Engineer: The target is SsrA-binding protein, with this sequence: MTFRLIAENRKARFNYEIIEKIEAGIVLQGTEVKSIRAGKMTLADSYAVVNREELYWLNGQIAHYEHGNIHNHEPFRSRKLLLRHKEISRLIGLVKEKGLSIIPLRAYWKGSKVKLELGIAKGKKLYDKRATTKERDWQREKQRILKTNH

The starting design is a 94-residue minibinder: EEEEESEEIFYKAIKRLMEKAEKIVPSERFKKFVEKFEKRLRERYGKGKFSRKDYLEFLREMRGFFRRSGNQEAEFEFFELVEKLFKEIEEAEE

Predicted starting complex, target first:
Amino acid sequence: MTFRLIAENRKARFNYEIIEKIEAGIVLQGTEVKSIRAGKMTLADSYAVVNREELYWLNGQIAHYEHGNIHNHEPFRSRKLLLRHKEISRLIGLVKEKGLSIIPLRAYWKGSKVKLELGIAKGKKLYDKRATTKERDWQREKQRILKTNH
Amino acid sequence: EEEEESEEIFYKAIKRLMEKAEKIVPSERFKKFVEKFEKRLRERYGKGKFSRKDYLEFLREMRGFFRRSGNQEAEFEFFELVEKLFKEIEEAEE
Repeated sequence: MTFRLIAENRKARFNYEIIEKIEAGIVLQGTEVKSIRAGKMTLADSYAVVNREELYWLNGQIAHYEHGNIHNHEPFRSRKLLLRHKEISRLIGLVKEKGLSIIPLRAYWKGSKVKLELGIAKGKKLYDKRATTKERDWQREKQRILKTNH
Repeated sequence: EEEEESEEIFYKAIKRLMEKAEKIVPSERFKKFVEKFEKRLRERYGKGKFSRKDYLEFLREMRGFFRRSGNQEAEFEFFELVEKLFKEIEEAEE
């Protein structure tokens, strides 16, 4: 079986202790598949959540496909993850009972299908991550203030 | 005239999003977040400075808010709401 890397969440091992890894499929739209082939998939700061006994990838970005303007996808839409029922049930228990997180580590082609390698992870104590995010938010807010004053 | 219609569509979409999102996470922090952003909307709307860019900035800030809330069910509902509105906006533009 051959695979080809699409994206990697380089900060995940820095922010989390990865306890276990599991592969999932992902439900994609045609324009999303085309954008992924153009290398426009981002895993950073994304995660998976349980909703109604299904697993969804949230805050993942797949940019608009340049040539699919009319019926393009929303770049940050939630995307259903495909796992065996037994695997989903186990992950639900881990999230709810032990407070573990589910974090995408890598995305890759496995044949013609996109797969996500998910990490079942324990968060590390916060350090400068919050400060860096607050700094970026402050920079954007300052820029908006400067624009509105003109 | 088309520019005026686009501005109104995005403004109304943000107002609908604010109202529906408040029902997802009725909290004092969300009310204050919305109040700050709503003030900026009023200062820009009708002055030729409001556009799809402002709508996208609002969405980015809302995603950040819901991410920091720690409420995963509310966060999922917000992402679903945004996609629904995105489709409505595309249909209105056609």

How does it sit on the target?

Analyst: Mostly through helix 4. Binder Q72, E75, F76, F79 and E80 lie across target strands that include Y47, V49, Y56 and L58, and the adjoining loops. Further along, binder V82, E83 and F86 meet the target loop carrying H73, E74 and R77. From helix 3, R63 rests on target F76 and R67 on target Y47. All structures and binding effects here are a model's predictions, presumably reasonable but not measured.

Engineer: What happens with R40D, R63S, E83G and F86E in the binder?

Analyst: The modelled interaction gets far weaker, and the variant has no reliable placement. Binder R63, E83 and F86 had rested against the target's H73 to R77 stretch, while R40 had no steady partner. Shortening two side chains and putting an acid near target E74 could all hurt, but their effects can't be separated.

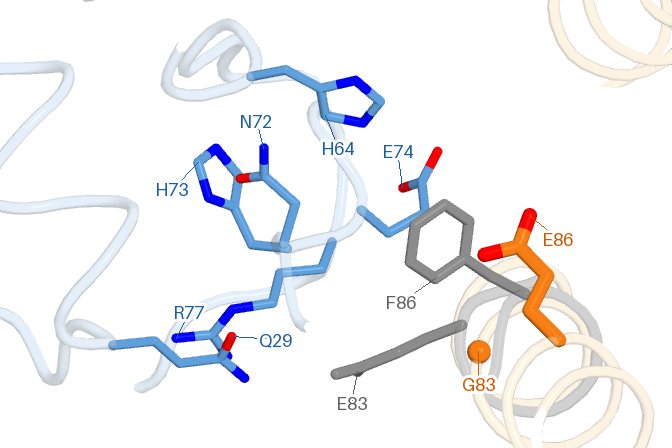
F86E and E83G laid onto the earlier pose near target H73, E74 and R77, with old side chains gray, new ones orange and target residues blue. Only one of the repeated predictions is pictured each time, with dashes for its possible hydrogen bonds; the discussion ignores those that don't recur across predictions.

Engineer: And P26K, R63A and E83S?

Analyst: Again the modelled interaction is much weaker than the start's, with no dependable pose. Alanine and serine probably lack the reach that let binder R63 meet target F76 and binder E83 meet target R77. P26, in a binder loop, had no regular contact.

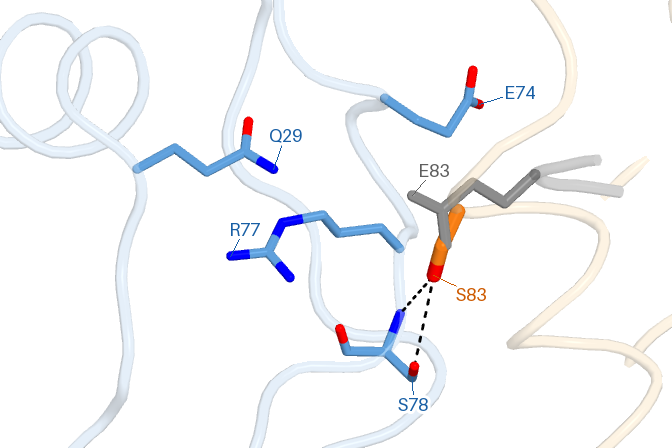
E83S with target Q29, E74, R77 and S78.

Engineer: What about P26K with L59F and I89V?

Analyst: They weaken the modelled interaction greatly and leave the placement uncertain. None of the original residues, in the loop, helix 3 and helix 4 respectively, steadily touched the target, so contacts don't explain this.

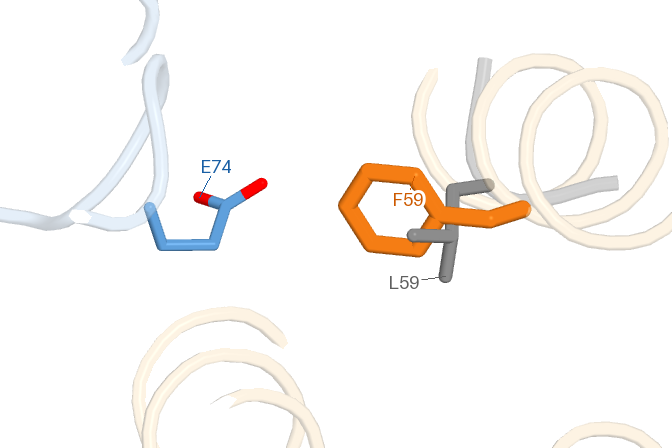
L59F laid onto the earlier pose, with target E74.

Engineer: Suppose helix 3 takes K53R, R63Q, R67M and R68K.

Analyst: The modelled interaction becomes far weaker, and no clear pose emerges. The edits at 53 and 68 conserve charge at positions without steady contacts. The others remove arginines from target F76 and Y47. Arginine's flat, charged tip suits aromatic rings, so that loss is a plausible cause.

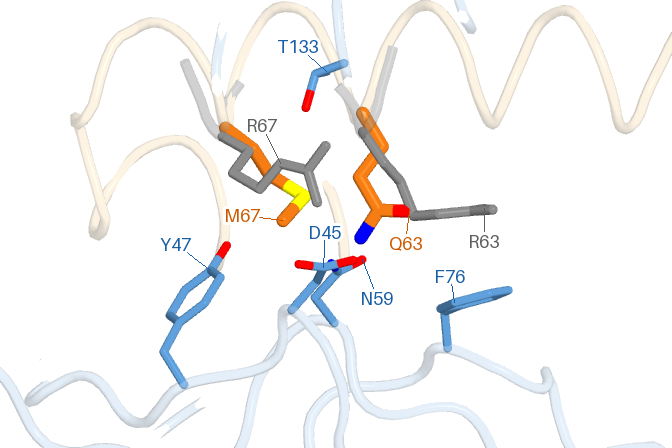
R67M and R63Q laid onto the earlier pose near target D45, Y47, N59 and F76.

Engineer: How do I9E, F50L, F79H and E83D fare?

Analyst: The result is a much weaker modelled interaction, without a trustworthy pose. Binder F79 had nestled against target L58, N59 and F76, and histidine is smaller and more polar. Aspartate at 83 keeps the charge but may fall short of target R77. Binder I9 and F50 had no steady contacts, though changing them could disturb the fold.

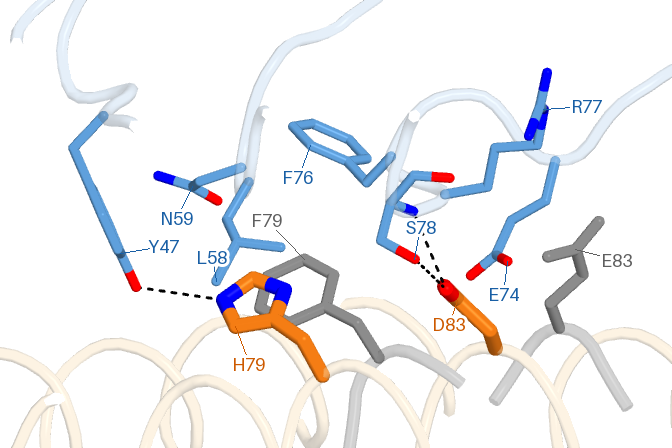
F79H and E83D among target L58, N59, F76 and R77.

Engineer: What does P26K do alone?

Analyst: It is enough to make the modelled interaction far weaker and the placement unreliable. There was no steady contact to lose. Proline may help shape this loop in the starting design, but that is a guess. It does mean P26K could account for the earlier losses in variants containing it.

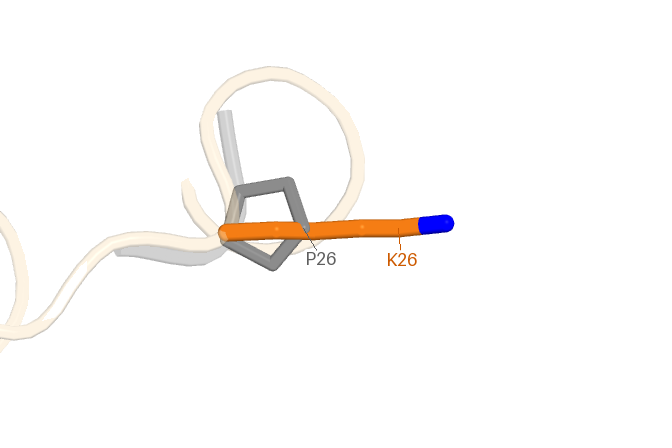
P26K laid onto the earlier pose, with no target residue near enough to draw.

Engineer: And E83S alone?

Analyst: Here too the modelled interaction weakens sharply, with no convincing pose. Binder E83 lay against target R77, and a long acidic side chain complements that arginine. A need for both length and charge would also fit the glycine and aspartate variants, although those carried other edits.

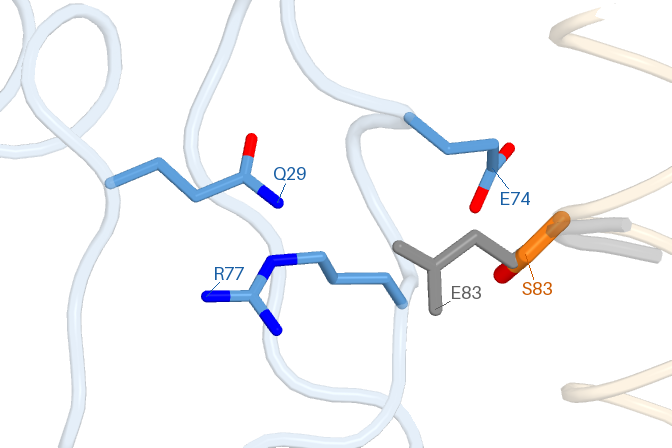
E83S laid onto the earlier pose beside target Q29, E74 and R77.

Engineer: What comes of V25A, K31A and Q72G?

Analyst: A far weaker modelled interaction and no settled placement, so the start remains the running best. Only binder Q72 had a steady partner, target V49. Glycine removes that side chain and may loosen helix 4, though the other edits could contribute.

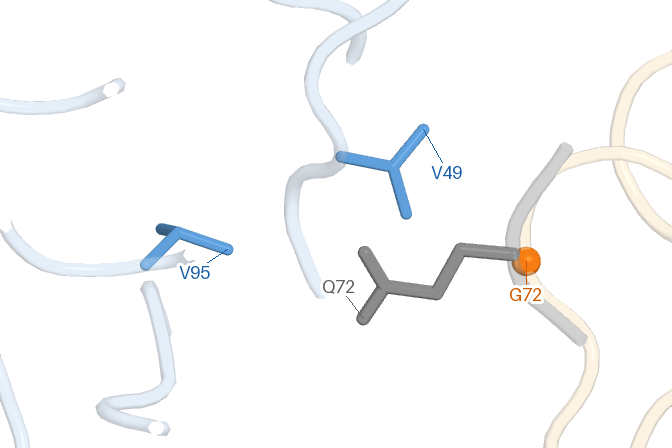
Q72G laid onto the earlier pose, with target V49 and V95.

Engineer: How about E28R, K49S, F79Y and E90V?

Analyst: The modelled interaction gets stronger, and all four edits pass into the new running best. Binder Y79 keeps the ring's packing against target L58, N59 and F76 and adds a hydrogen bond to the N59 backbone. Binder R63 also gains a hydrogen bond to N59. Position 90 goes from grazing target N69 through N72 to grazing only I70, while 28 and 49 still lack steady contacts. Tyrosine's hydroxyl is a likely contributor, but it isn't tested alone.

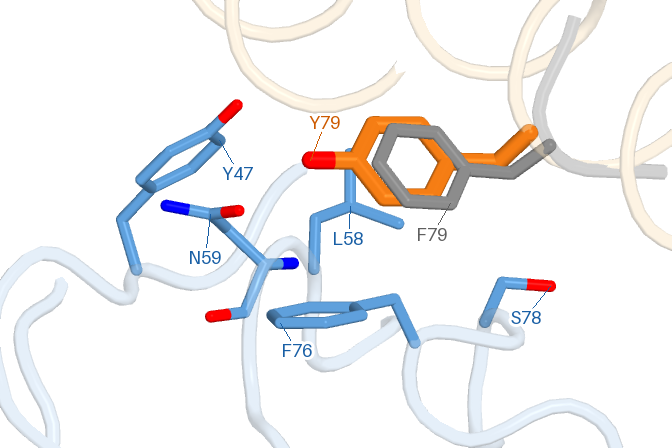
F79Y with target Y47, L58, N59, F76 and S78.

Engineer: What does F86M do on that background?

Analyst: It makes the modelled interaction weaker, so it is dropped. In the running best, binder F86 lies against target H64, H73 and E74, whereas methionine keeps only E74. The pose shifts, with binder Y55 hydrogen bonding to target E74, binder E83 to target Q29, and binder L56 meeting target P75. Those gains apparently don't replace a flat ring against the histidines.

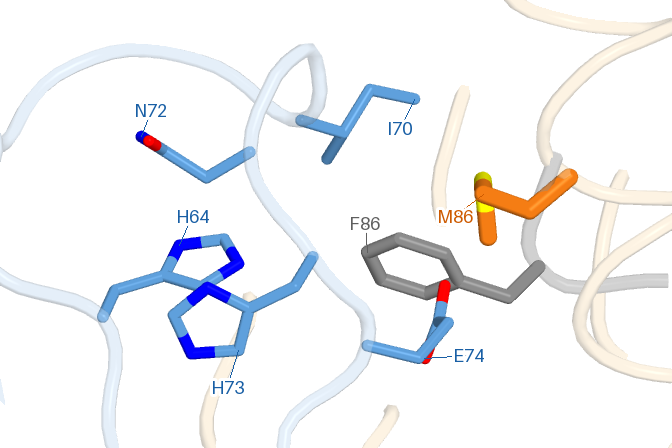
F86M beside target H64, N72, H73 and E74.

Engineer: And R63A, R67K, E75A and Y79T together?

Analyst: The modelled interaction ends up far weaker. Binder A63 loses the hydrogen bond to target N59 and the packing on target F76, and binder A75 loses the bond to target Y47. Binder T79 touches target L58, R77 and S78 but gives up N59 and F76. Binder K67 stays on target Y47 and gains a bond to the D45 backbone, while binder F86 leaves target H64. I suspect the losses around target N59 and F76, though no edit is isolated.

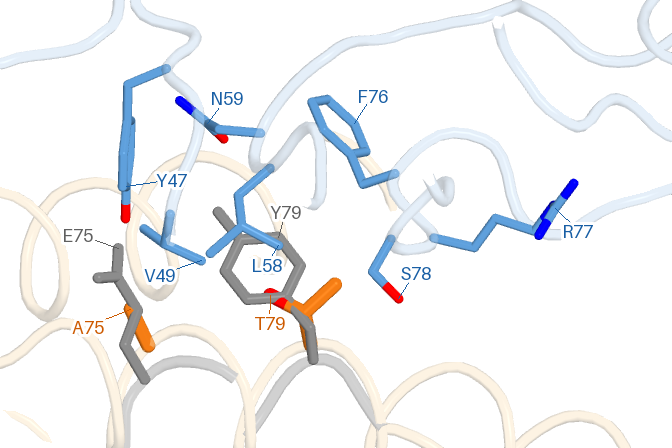
Y79T and E75A with target Y47, L58, N59, F76, R77 and S78.

Engineer: What follows from K20L, P26K and F86Y?

Analyst: A stronger modelled interaction, making this the running best with all three edits. Binder Y86 still lies against target H73 and E74, now meets N72, and hydrogen bonds to H64 and the backbone of N72 and H73. A ring with a polar tip seems well matched to this loop, though the credit can't be assigned for certain. Binder positions 20 and 26 have no steady contacts before or after. P26K was very costly in the starting design, and the contacts don't show why it is tolerated here.

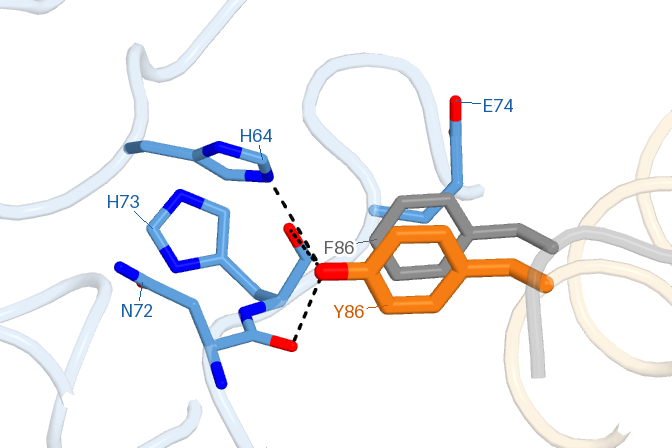
F86Y with target H64, N72, H73 and E74.

Engineer: What about Y79N?

Analyst: The modelled interaction gets much weaker, and the binder can no longer be placed reliably. Its tyrosine had packed against target L58, N59 and F76 while bonding to the N59 backbone. Asparagine can form hydrogen bonds too, but presumably lacks the necessary reach and surface. A preference for a large, mostly nonpolar ring also fits the histidine and threonine variants.

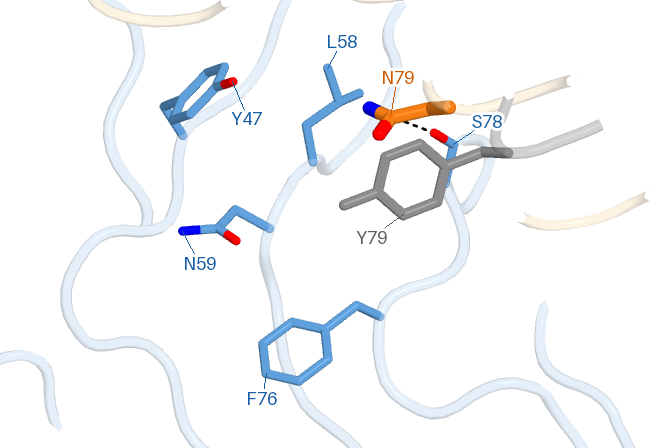
Y79N near target Y47, L58, N59 and F76.

Engineer: And E75A by itself?

Analyst: That strengthens the modelled interaction and joins the running best. Binder E75 had hydrogen bonded to target Y47 and packed against Y47 and L58, which alanine only brushes. Yet binder R67 gains hydrogen bonds to target Y16 and the D45 backbone, and binder Q72 bonds to the backbone of target V50. A small, neutral, helix-friendly residue may let these neighbours settle better. This suggests the earlier variant containing E75A suffered from its other edits.

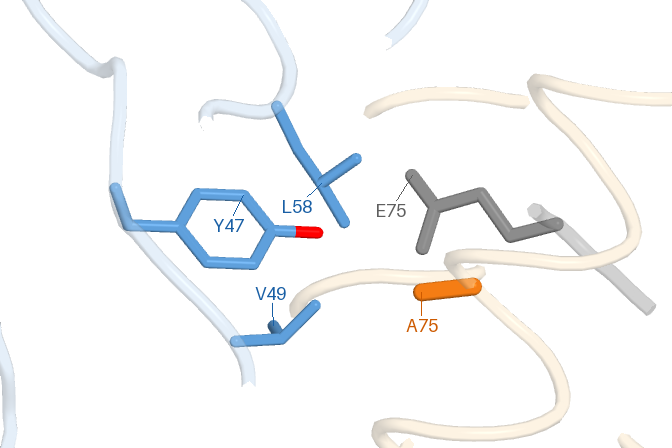
E75A beside target Y47, V49 and L58.

Engineer: How do R29I, R40Y, R67N and A75L turn out?

Analyst: The modelled interaction is far weaker, and none is kept. Binder N67 bonds to target Y47 and N59 instead of Y16 and D45, and binder L75 packs against target Y47 and L58. The pose shifts, bringing binder F33 and F37 onto target K142 and L146, with I29 and Y40 newly skimming that region. Binder F76 trades target S78 for V49, binder Q72 leaves V49, and binder Y79 loses a hydrogen bond to target N59. Bulk at 75 or lost reach at 67 may displace helix 4, but the helix 2 edits could also be responsible.

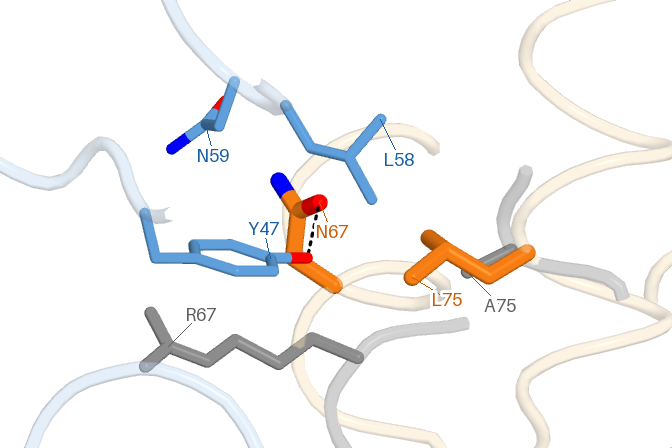
R67N and A75L with target Y47, L58 and N59, the old binder laid onto the new pose.

Engineer: Which design is best overall?

Analyst: The one carrying K20L, P26K, E28R, K49S, E75A, F79Y, F86Y and E90V. Its modelled interaction is far stronger than the start's, and its interface is predicted with confidence. Its sequence is: EEEEESEEIFYKAIKRLMELAEKIVKSRRFKKFVEKFEKRLRERYGKGSFSRKDYLEFLREMRGFFRRSGNQEAAFEFYELVEKLYKEIVEAEE

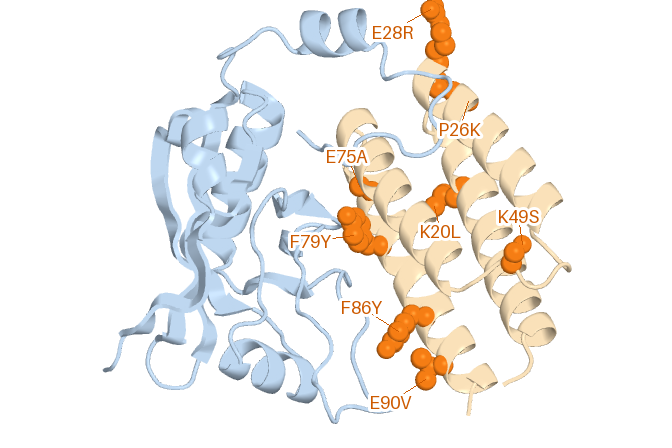
The whole final complex, with the target pale blue, the binder pale orange and side chains that differ from the start as orange spheres.

Engineer: So what does this target want from a binder?

Analyst: The predictions favor a helix presenting aromatic rings that can also hydrogen bond: tyrosine at binder 79 against target L58, N59 and F76, and tyrosine at 86 against target H64 and the N72 to E74 stretch. They favor glutamate at 83 facing target R77, and a small alanine at 75.

Binder arginines 63 and 67 appear useful for lying on target F76 and Y47 while reaching polar partners, though neither is edited alone. Binder Q72, F76, E80, V82 and V90 complete the predicted interface.

The predictions argue against losing the rings at 79 and 86 or shortening 83 and, less certainly, against trimming the arginines, glycine at 72 or bulk at 75. Positions away from the interface need care too, since an edit that is costly in one design may be tolerated in another.